The target is UTP--glucose-1-phosphate uridylyltransferase from the Bacteria candidate phyla, an enzyme that makes UDP-glucose.

Its sequence, which may cover just one domain, is: MKKADKIRKVVIAAAGYGTRFLPATKNQPKEMLPIIDKPIIQYLVEEAVEAGIEDVILVTRSGQSAIENHFDTNFELEHFLEHNGKEELLGKVRTISRMANYVYVRQHKYLPYGNGSPLLTVKDLIGKNERFIYMFGDDLVSSKTPCTKQIMDYSDGRGPGSPPSRGFPLRDL

The starting design is an 82-residue minibinder: MEYTLIFKFTDIDGQPVRAEIDMSDDPDKIKVEAKSSRPLSEESLRRMDELADALRELARRRGGSESLTIDDVRRILRAVFQ

Predicted complex (target, then binder):
């Protein structure tokens, strides 16, 4: 029995240069810029997980590890927190890495410029019978709606239906 | 289309391992590399080779009619290391 009716995967596009946020983004992705106490991208992942998403596919630029490091387990930090009895902070740190199944996708620098958009890179990775959510990793900063979501439906082999337009976020769902 | 998939898992020796999988439309160009803080054991290295071989074989069977998916890779990874 297929689970095609439940959306279990989100693809978060996080490979842009973030030029609007220079110089802060010179050496870090804009998706890691903090809002209050969390990076922008963590808010998006938390919202997706609350909506029932199990798999978070993070599309990153080659040479950038900050997003991966944020969602990966930091054993040294966890050991320090545990040793020092910081149970609440330890729980917060562990939740980040444990709340979803993460897969990272790095586009090779050899892909044609302009043809390597995150959606084009990963659409075949999901399988044609599964729907998924597509988001831009800085959507909280660039949208009046807290989450800009686009439901992508490849389940019948025809690609995304109209409306909405394929590969573009929707402001209102 | 060529890209790298990155999966994190615990190997048979209990250490965290980062599998970096270079995907390709040409099955013979599919490569698997492991990153870990300690050298992998001979058995873990053998299982990494099994992973690469299994991914290549599945890609050949599909013959370009359908790409390997994230679920395909995850399933094979779990089978080889579990």
């Amino acid at each position: 029995m297929k689970k095609a009716d439940k959306i279990r995967k989100v693809v978060i596009a996080a490979a842009g240069y973030g030029t609007r946020f220079l110089p802060a983004t010179k050496n870090q992705p804009k998706e890691m810029l903090p809002i209050i106490d969390k990076p922008i991208i963590q808010y998006l992942v938390e919202e997706a997980v609350e909506a029932g998403i199990e798999d978070v596919i993070l599309v990153t630029r080659s040479g950038q590890s900050a997003i991966e490091n944020h969602f990966d387990t930091n054993f040294e930090l966890e050991h320090f927190l545990e040793h020092n009895g910081k149970e609440e902070l330890l729980g917060k740190v562990r939740t980040i890495s444990r709340m979803a199944n993460y897969v990272y996708v790095r586009q090779h620098k050899y892909l044609p410029y302009g043809n390597g958009s995150p959606l084009l890179t990963v659409k075949d990775l999901i399988g044609k019978n599964e729907r998924f959510i597509y988001m831009f990793g800085d959507d909280l900063v660039s949208s009046k709606t807290p989450c800009t979501k686009q439901i992508m439906d490849y389940s019948d082999g025809r690609g995304p239906g109209s409306p909405p337009s394929r590969g573009f976020p929707l402001r209102d769902l | 289309m060529e890209y790298t998939l990155i999966f994190k898992f615990t190997d048979i020796d209990g250490q965290p391992v980062r599998a970096e999988i270079d995907m390709s439309d040409d099955p013979d160009k599919i490569k698997v590399e492991a990153k870990s803080s300690r050298p992998l054991s001979e058995e873990s290295l053998r299982r990494m080779d099994e992973l690469a071989d299994a991914l290549r074989e599945l890609a050949r069977r599909r013959g370009g009619s359908e790409s390997l998916t994230i679920d395909d890779v995850r399933r094979i990874l779990r089978a080889v290391f579990q």

The site centres on a target strand running from Asn101 to Gln107, with His108 just beyond it. The target's Ile57, Val103, Val105 and Leu125 form a hydrophobic patch, bordered by the charges of Lys9 and Asp55. Another stretch of the target offers acidic Glu68 and Asp72 near Phe75. The binder pairs its first strand with the target strand and also reaches the site with its second strand and second helix. Every structure and outcome here comes from computation, and none has been measured.

What does E2I do in the binder's opening loop?

The swap is predicted to be tolerated, with no real gain, so the starting design remains the parent sequence, the best so far and the base for the next round. The binder's Glu2 only grazes target His108, whereas Ile2 forms a backbone-to-backbone hydrogen bond with it. That bond alone does not appear to be enough to improve the design.

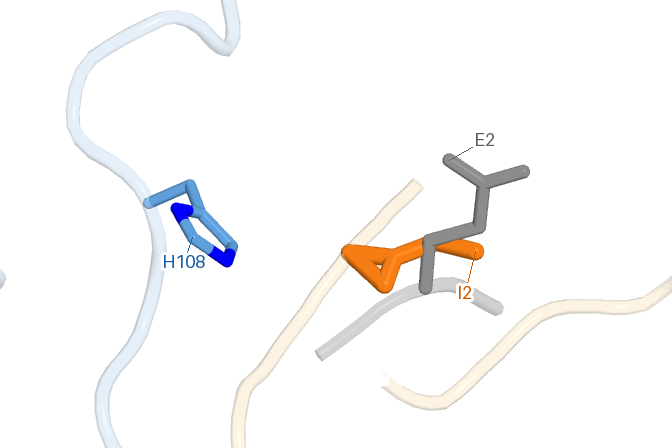
E2I beside target His108, with the old side chain in gray, the new one in orange and the target in blue. These views use one predicted model apiece and draw its polar contacts as dashes; a bond that most other predictions lack is treated as absent in the text.

How does the binder fare with I70Y and R74L together in its second helix?

Predicted affinity falls sharply, and both swaps are dropped. In the parent sequence, Ile70 nestles against the target's Ile57, Val103 and Leu125 and shares a backbone hydrogen bond with Leu125, while Arg74 forms a salt bridge with target Asp55. The variant cannot be placed reliably on the target. Tyrosine may be too bulky for the patch, and leucine cannot pair with an acid, but the two effects cannot be separated.

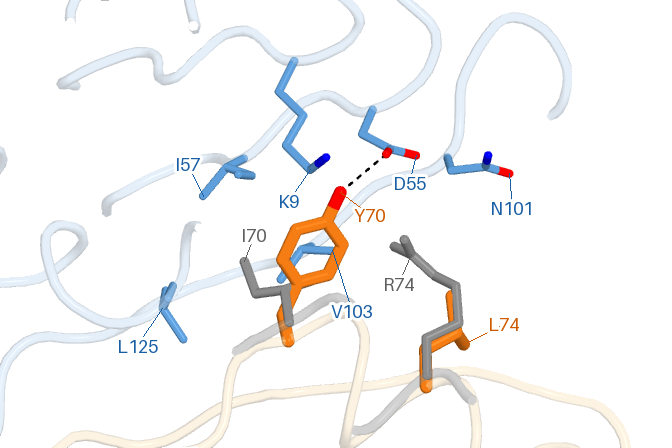
I70Y and R74L with the target's Lys9, Asp55, Ile57, Asn101, Val103 and Leu125.

What about D71G, in the same helix?

This is predicted to be damaging, so Asp71 stays. That binder residue makes a salt bridge with target Lys9, though it also lies near the target's acidic Asp55 and Glu130. Glycine keeps no lasting contact. The bridge may be worth more than the repulsion costs, and glycine may also loosen the helix.

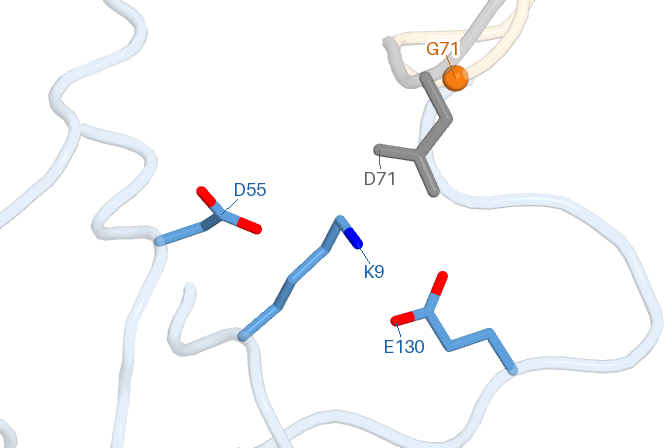
D71G near the target's Lys9, Asp55 and Glu130.

What comes of pairing Y3F in the first strand with T69W in the loop before the second helix?

Predicted affinity falls, and neither swap is kept. The binder's Phe3 rests on the target's Val105, Thr121 and Leu125, just as Tyr3 does. Its Trp69 retains the threonine's contact with target Leu125 and adds Gly127, but binder Leu5 loses touch with Leu125. The large indole may disturb the packing there, although the missing tyrosine hydroxyl could also matter.

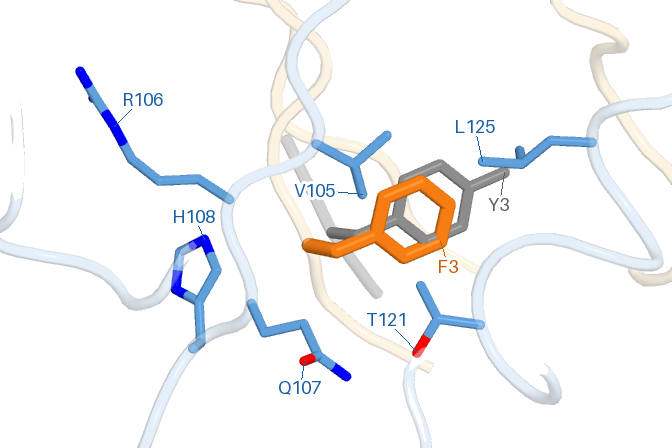
Y3F among target residues including Val105, Thr121 and Leu125.

How does E2L play out in the opening loop?

It is predicted to be advantageous, and the variant becomes the parent sequence. The binder's Leu2 forms a backbone hydrogen bond with target His108, which Glu2 hardly reaches. Isoleucine makes the same bond and removes the same charge without a gain, so the contacts do not explain why leucine does better.

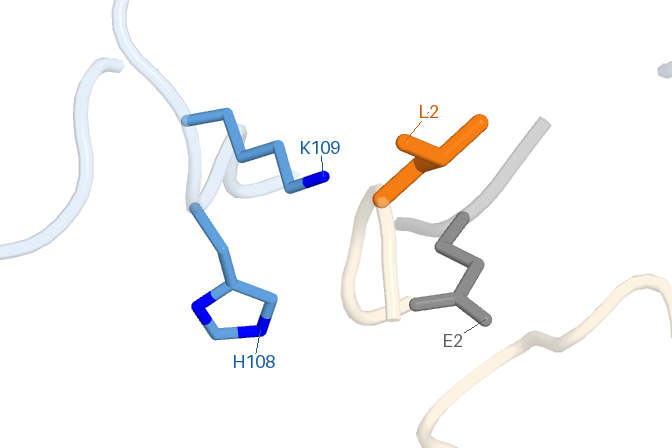
E2L beside the target's His108 and Lys109.

What happens with K8I in the first strand?

Predicted affinity falls, and the parent sequence is unchanged. The binder's Lys8 forms a salt bridge with target Asp72, while Ile8 merely leans against that residue. The likely cost is that a carboxylate trades a positive partner for a nonpolar neighbour.

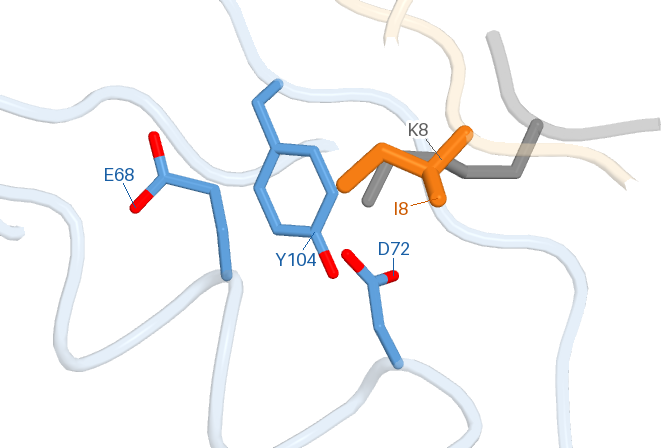
K8I with the target's Glu68, Asp72 and Tyr104.

And R18L, in the second strand?

This swap too is predicted to be damaging and is set aside. The binder's Arg18 forms a salt bridge with target Glu68, despite lying near the like charge of target Arg106. Leu18 only brushes target Asp72. Elsewhere, binder Met1 gains a contact with target His108 and binder Lys8 a hydrogen bond to target Thr73, but these apparently do not make up for the bridge.

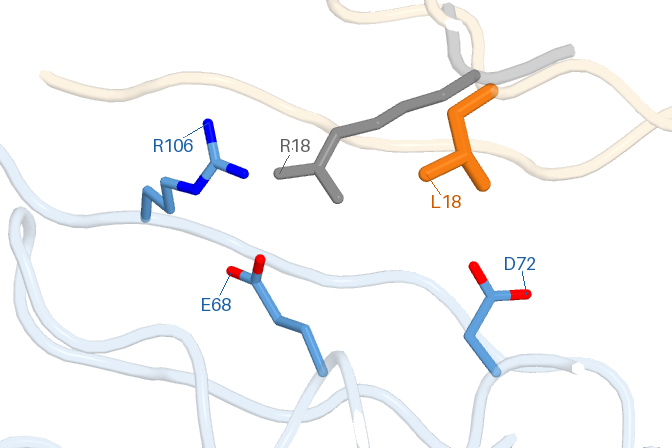
R18L with the target's Glu68, Asp72 and Arg106.

What is the effect of P16Q, on that same strand?

Predicted affinity holds about level, and the swap is not adopted. Both proline and glutamine at this binder position lie against target Phe75, which suggests that the contact does not depend on the proline ring.

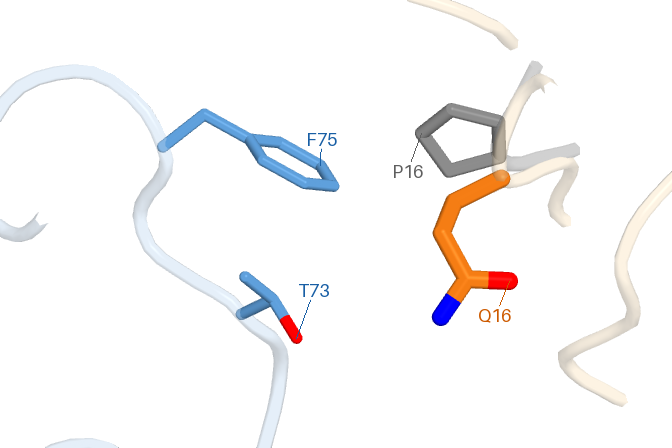
P16Q beside the target's Thr73 and Phe75.

Where does F7R in the first strand lead?

It is predicted to be severely damaging, so Phe7 is retained. Arginine still touches target Val103, as phenylalanine does. Along the strand, however, binder Thr4 loses its hydrogen bond to target His108, and binder Leu5 comes away from target Val105. A charge placed against the hydrophobic patch probably unsettles the way the whole strand sits.

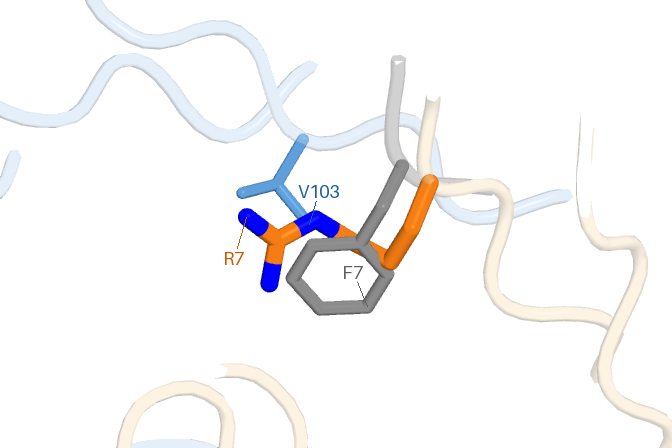
F7R next to target Val103.

How does the second strand respond to R18M?

Predicted affinity falls, and the parent sequence keeps Arg18. The salt bridge to target Glu68 disappears, and methionine makes only faint contact with the target's Asp72 and Tyr104. Since a branched and a flexible nonpolar side chain both do worse, arginine's charge seems to be what counts here.

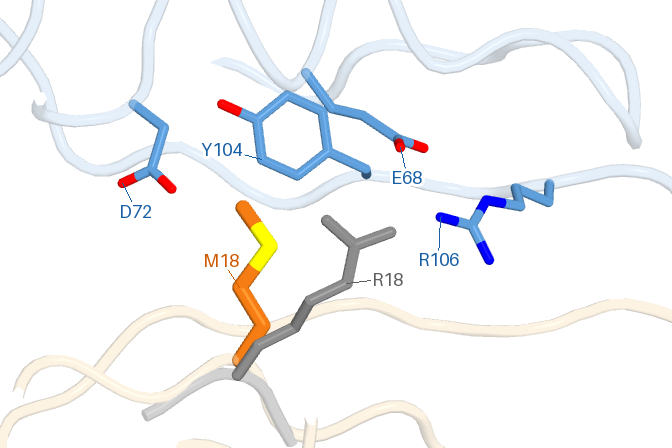
R18M with the target's Glu68, Asp72, Tyr104 and Arg106.

What does I6V do in the first strand?

Predicted affinity rises, and I6V joins E2L in the parent sequence. Like isoleucine, the binder's Val6 makes a backbone hydrogen bond with target Tyr104 and sits against both Tyr104 and Arg106. The difference lies nearby, where binder Thr4 now also presses on target Arg106. Valine keeps the beta-branching that suits a strand, and its smaller size may let the neighbours settle closer.

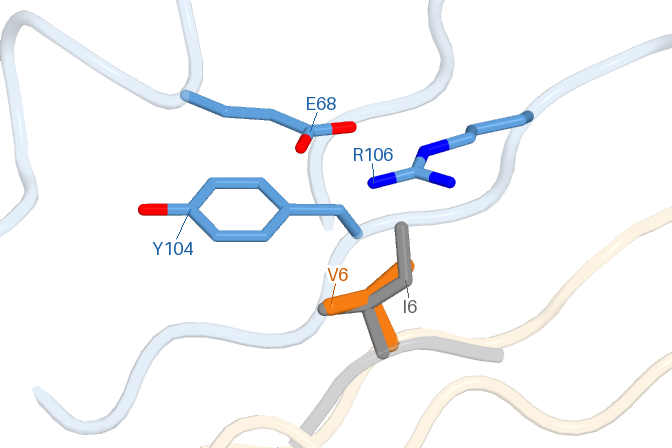
I6V with the target's Glu68, Tyr104 and Arg106.

And L5Y, one position earlier?

The swap is predicted to be damaging and is not carried forward. In this parent sequence Leu5 contacts target Val105, and Tyr5 reaches target Leu125 as well. Meanwhile, binder Asp71 loses a salt bridge that it has with target Arg8 in the parent. The larger ring may shift the binder enough to cost more than the added contact returns.

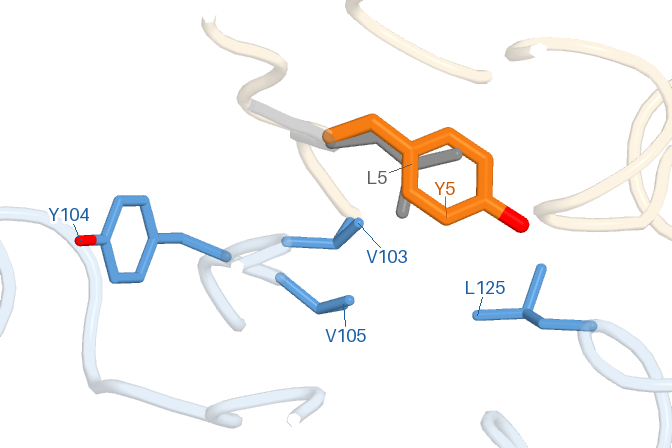
L5Y with the target's Val103, Tyr104, Val105 and Leu125.

What follows from K8P in the first strand together with P16R in the second?

The pair is predicted to be advantageous, and both swaps enter the parent sequence. Replacing binder Lys8 removes its salt bridge with target Asp72 and its hydrogen bond to the backbone of target Phe71, and Pro8 settles on target Tyr104 instead. The binder's new Arg16 takes over the bridge to Asp72, keeps the old proline's contact with target Phe75 and adds Thr73.

Elsewhere, binder Arg18 gains packing against target Glu68 and a hydrogen bond to Asn69, and binder Arg78 bonds to target Asn101, though binder Thr4 no longer presses on target Arg106. Unlike K8I, this round supplies Asp72 with a replacement positive partner, which may explain the difference. Neither swap is tested alone, so the credit belongs to the pair.

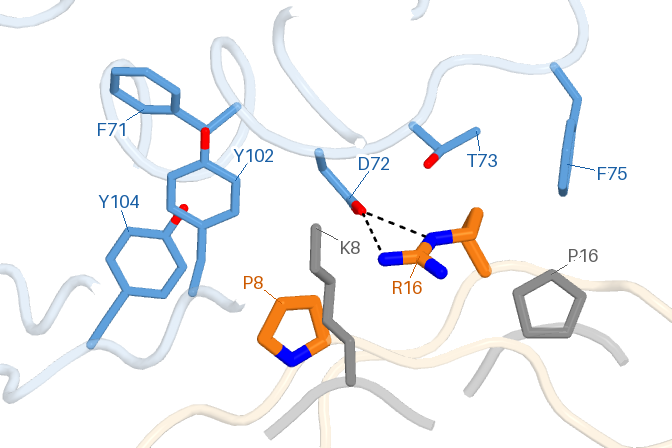
K8P and P16R with the target's Phe71, Asp72, Thr73, Phe75, Tyr102 and Tyr104.

How do M1K and L2V fare together in the opening loop?

They are predicted to be tolerated but bring no clear benefit, so the parent sequence stands. In that design, binder Met1 has no stable contact, and Leu2 now only skims target His108 and its neighbours. In the variant, Lys1 lies against His108 and Val2 makes a backbone hydrogen bond with it. As with E2I, extra contact in this loop does not translate into a better prediction.

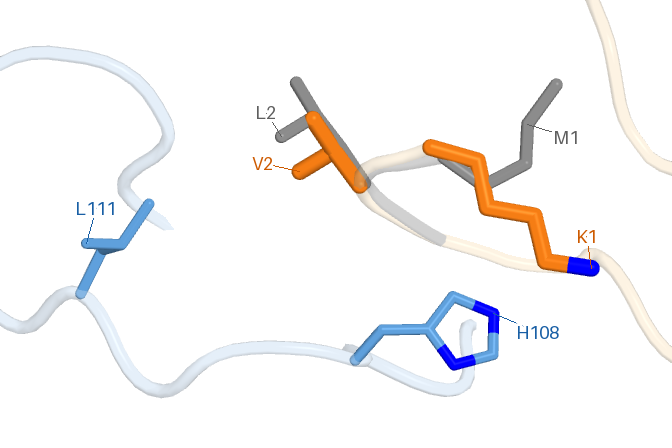
M1K and L2V near the target's His108 and Leu111.

What happens with G14L in the second strand?

Predicted affinity falls steeply, and the swap is discarded. The binder's Gly14 has only a glancing contact with target Phe75, yet with leucine there no dependable binding arrangement emerges. So light a contact does not explain the loss. Glycine may allow a backbone shape or a close approach that leucine cannot.

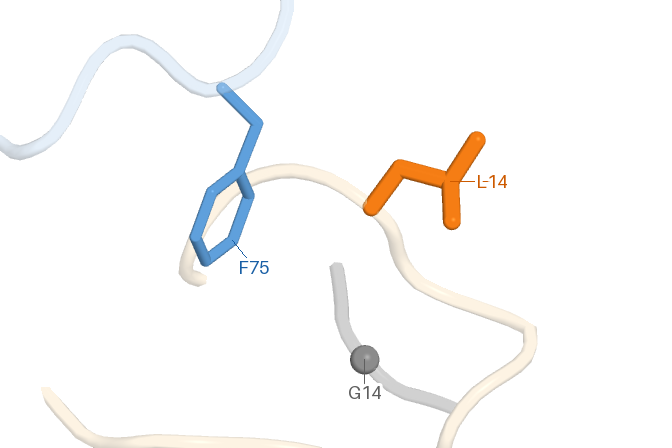
G14L, laid onto the parent's pose, beside target Phe75.

The best design overall carries E2L, I6V, K8P and P16R. It is predicted to bind far better than the starting design, and its interface is modelled with confidence.

Its sequence is: MLYTLVFPFTDIDGQRVRAEIDMSDDPDKIKVEAKSSRPLSEESLRRMDELADALRELARRRGGSESLTIDDVRRILRAVFQ

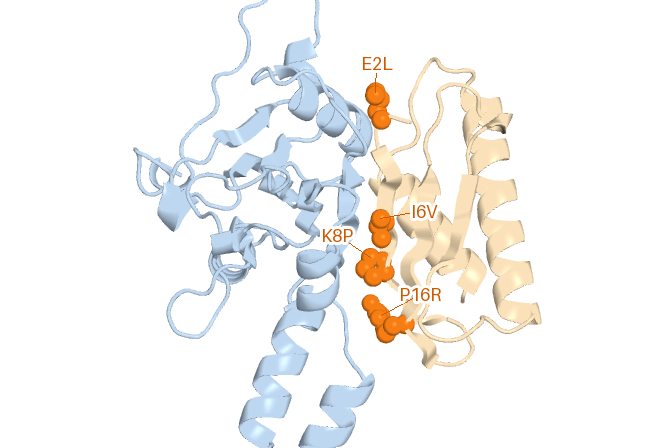
The whole final complex, with the target in pale blue, the binder in pale orange and the side chains that differ from the start as orange spheres.

What, then, does this target want from a binder?

The predictions favor a strand that pairs with the target's own, with binder Thr4 and Val6 bonding to the backbones of target Arg106 and Tyr104. Valine does better than isoleucine at binder position 6, and leucine does better than glutamate at position 2, for reasons that are unclear. The binder's Tyr3, Leu5, Phe7 and Ile70 cover the hydrophobic patch, where closely fitting nonpolar or aromatic side chains seem to suit.

Around that core, the predictions favor complementary charges. The binder's Arg16, introduced along with Pro8, faces target Asp72, its Arg18 faces target Glu68 and Asp72, its Asp71 meets target Lys9, and its untested Glu20 meets target Arg106.

They count against removing a salt bridge without replacing it, and against arginine at binder position 7, tyrosine at 5 and leucine in place of Gly14. Large aromatic residues at binder positions 69 and 70 also look risky, though each is tested only alongside another swap.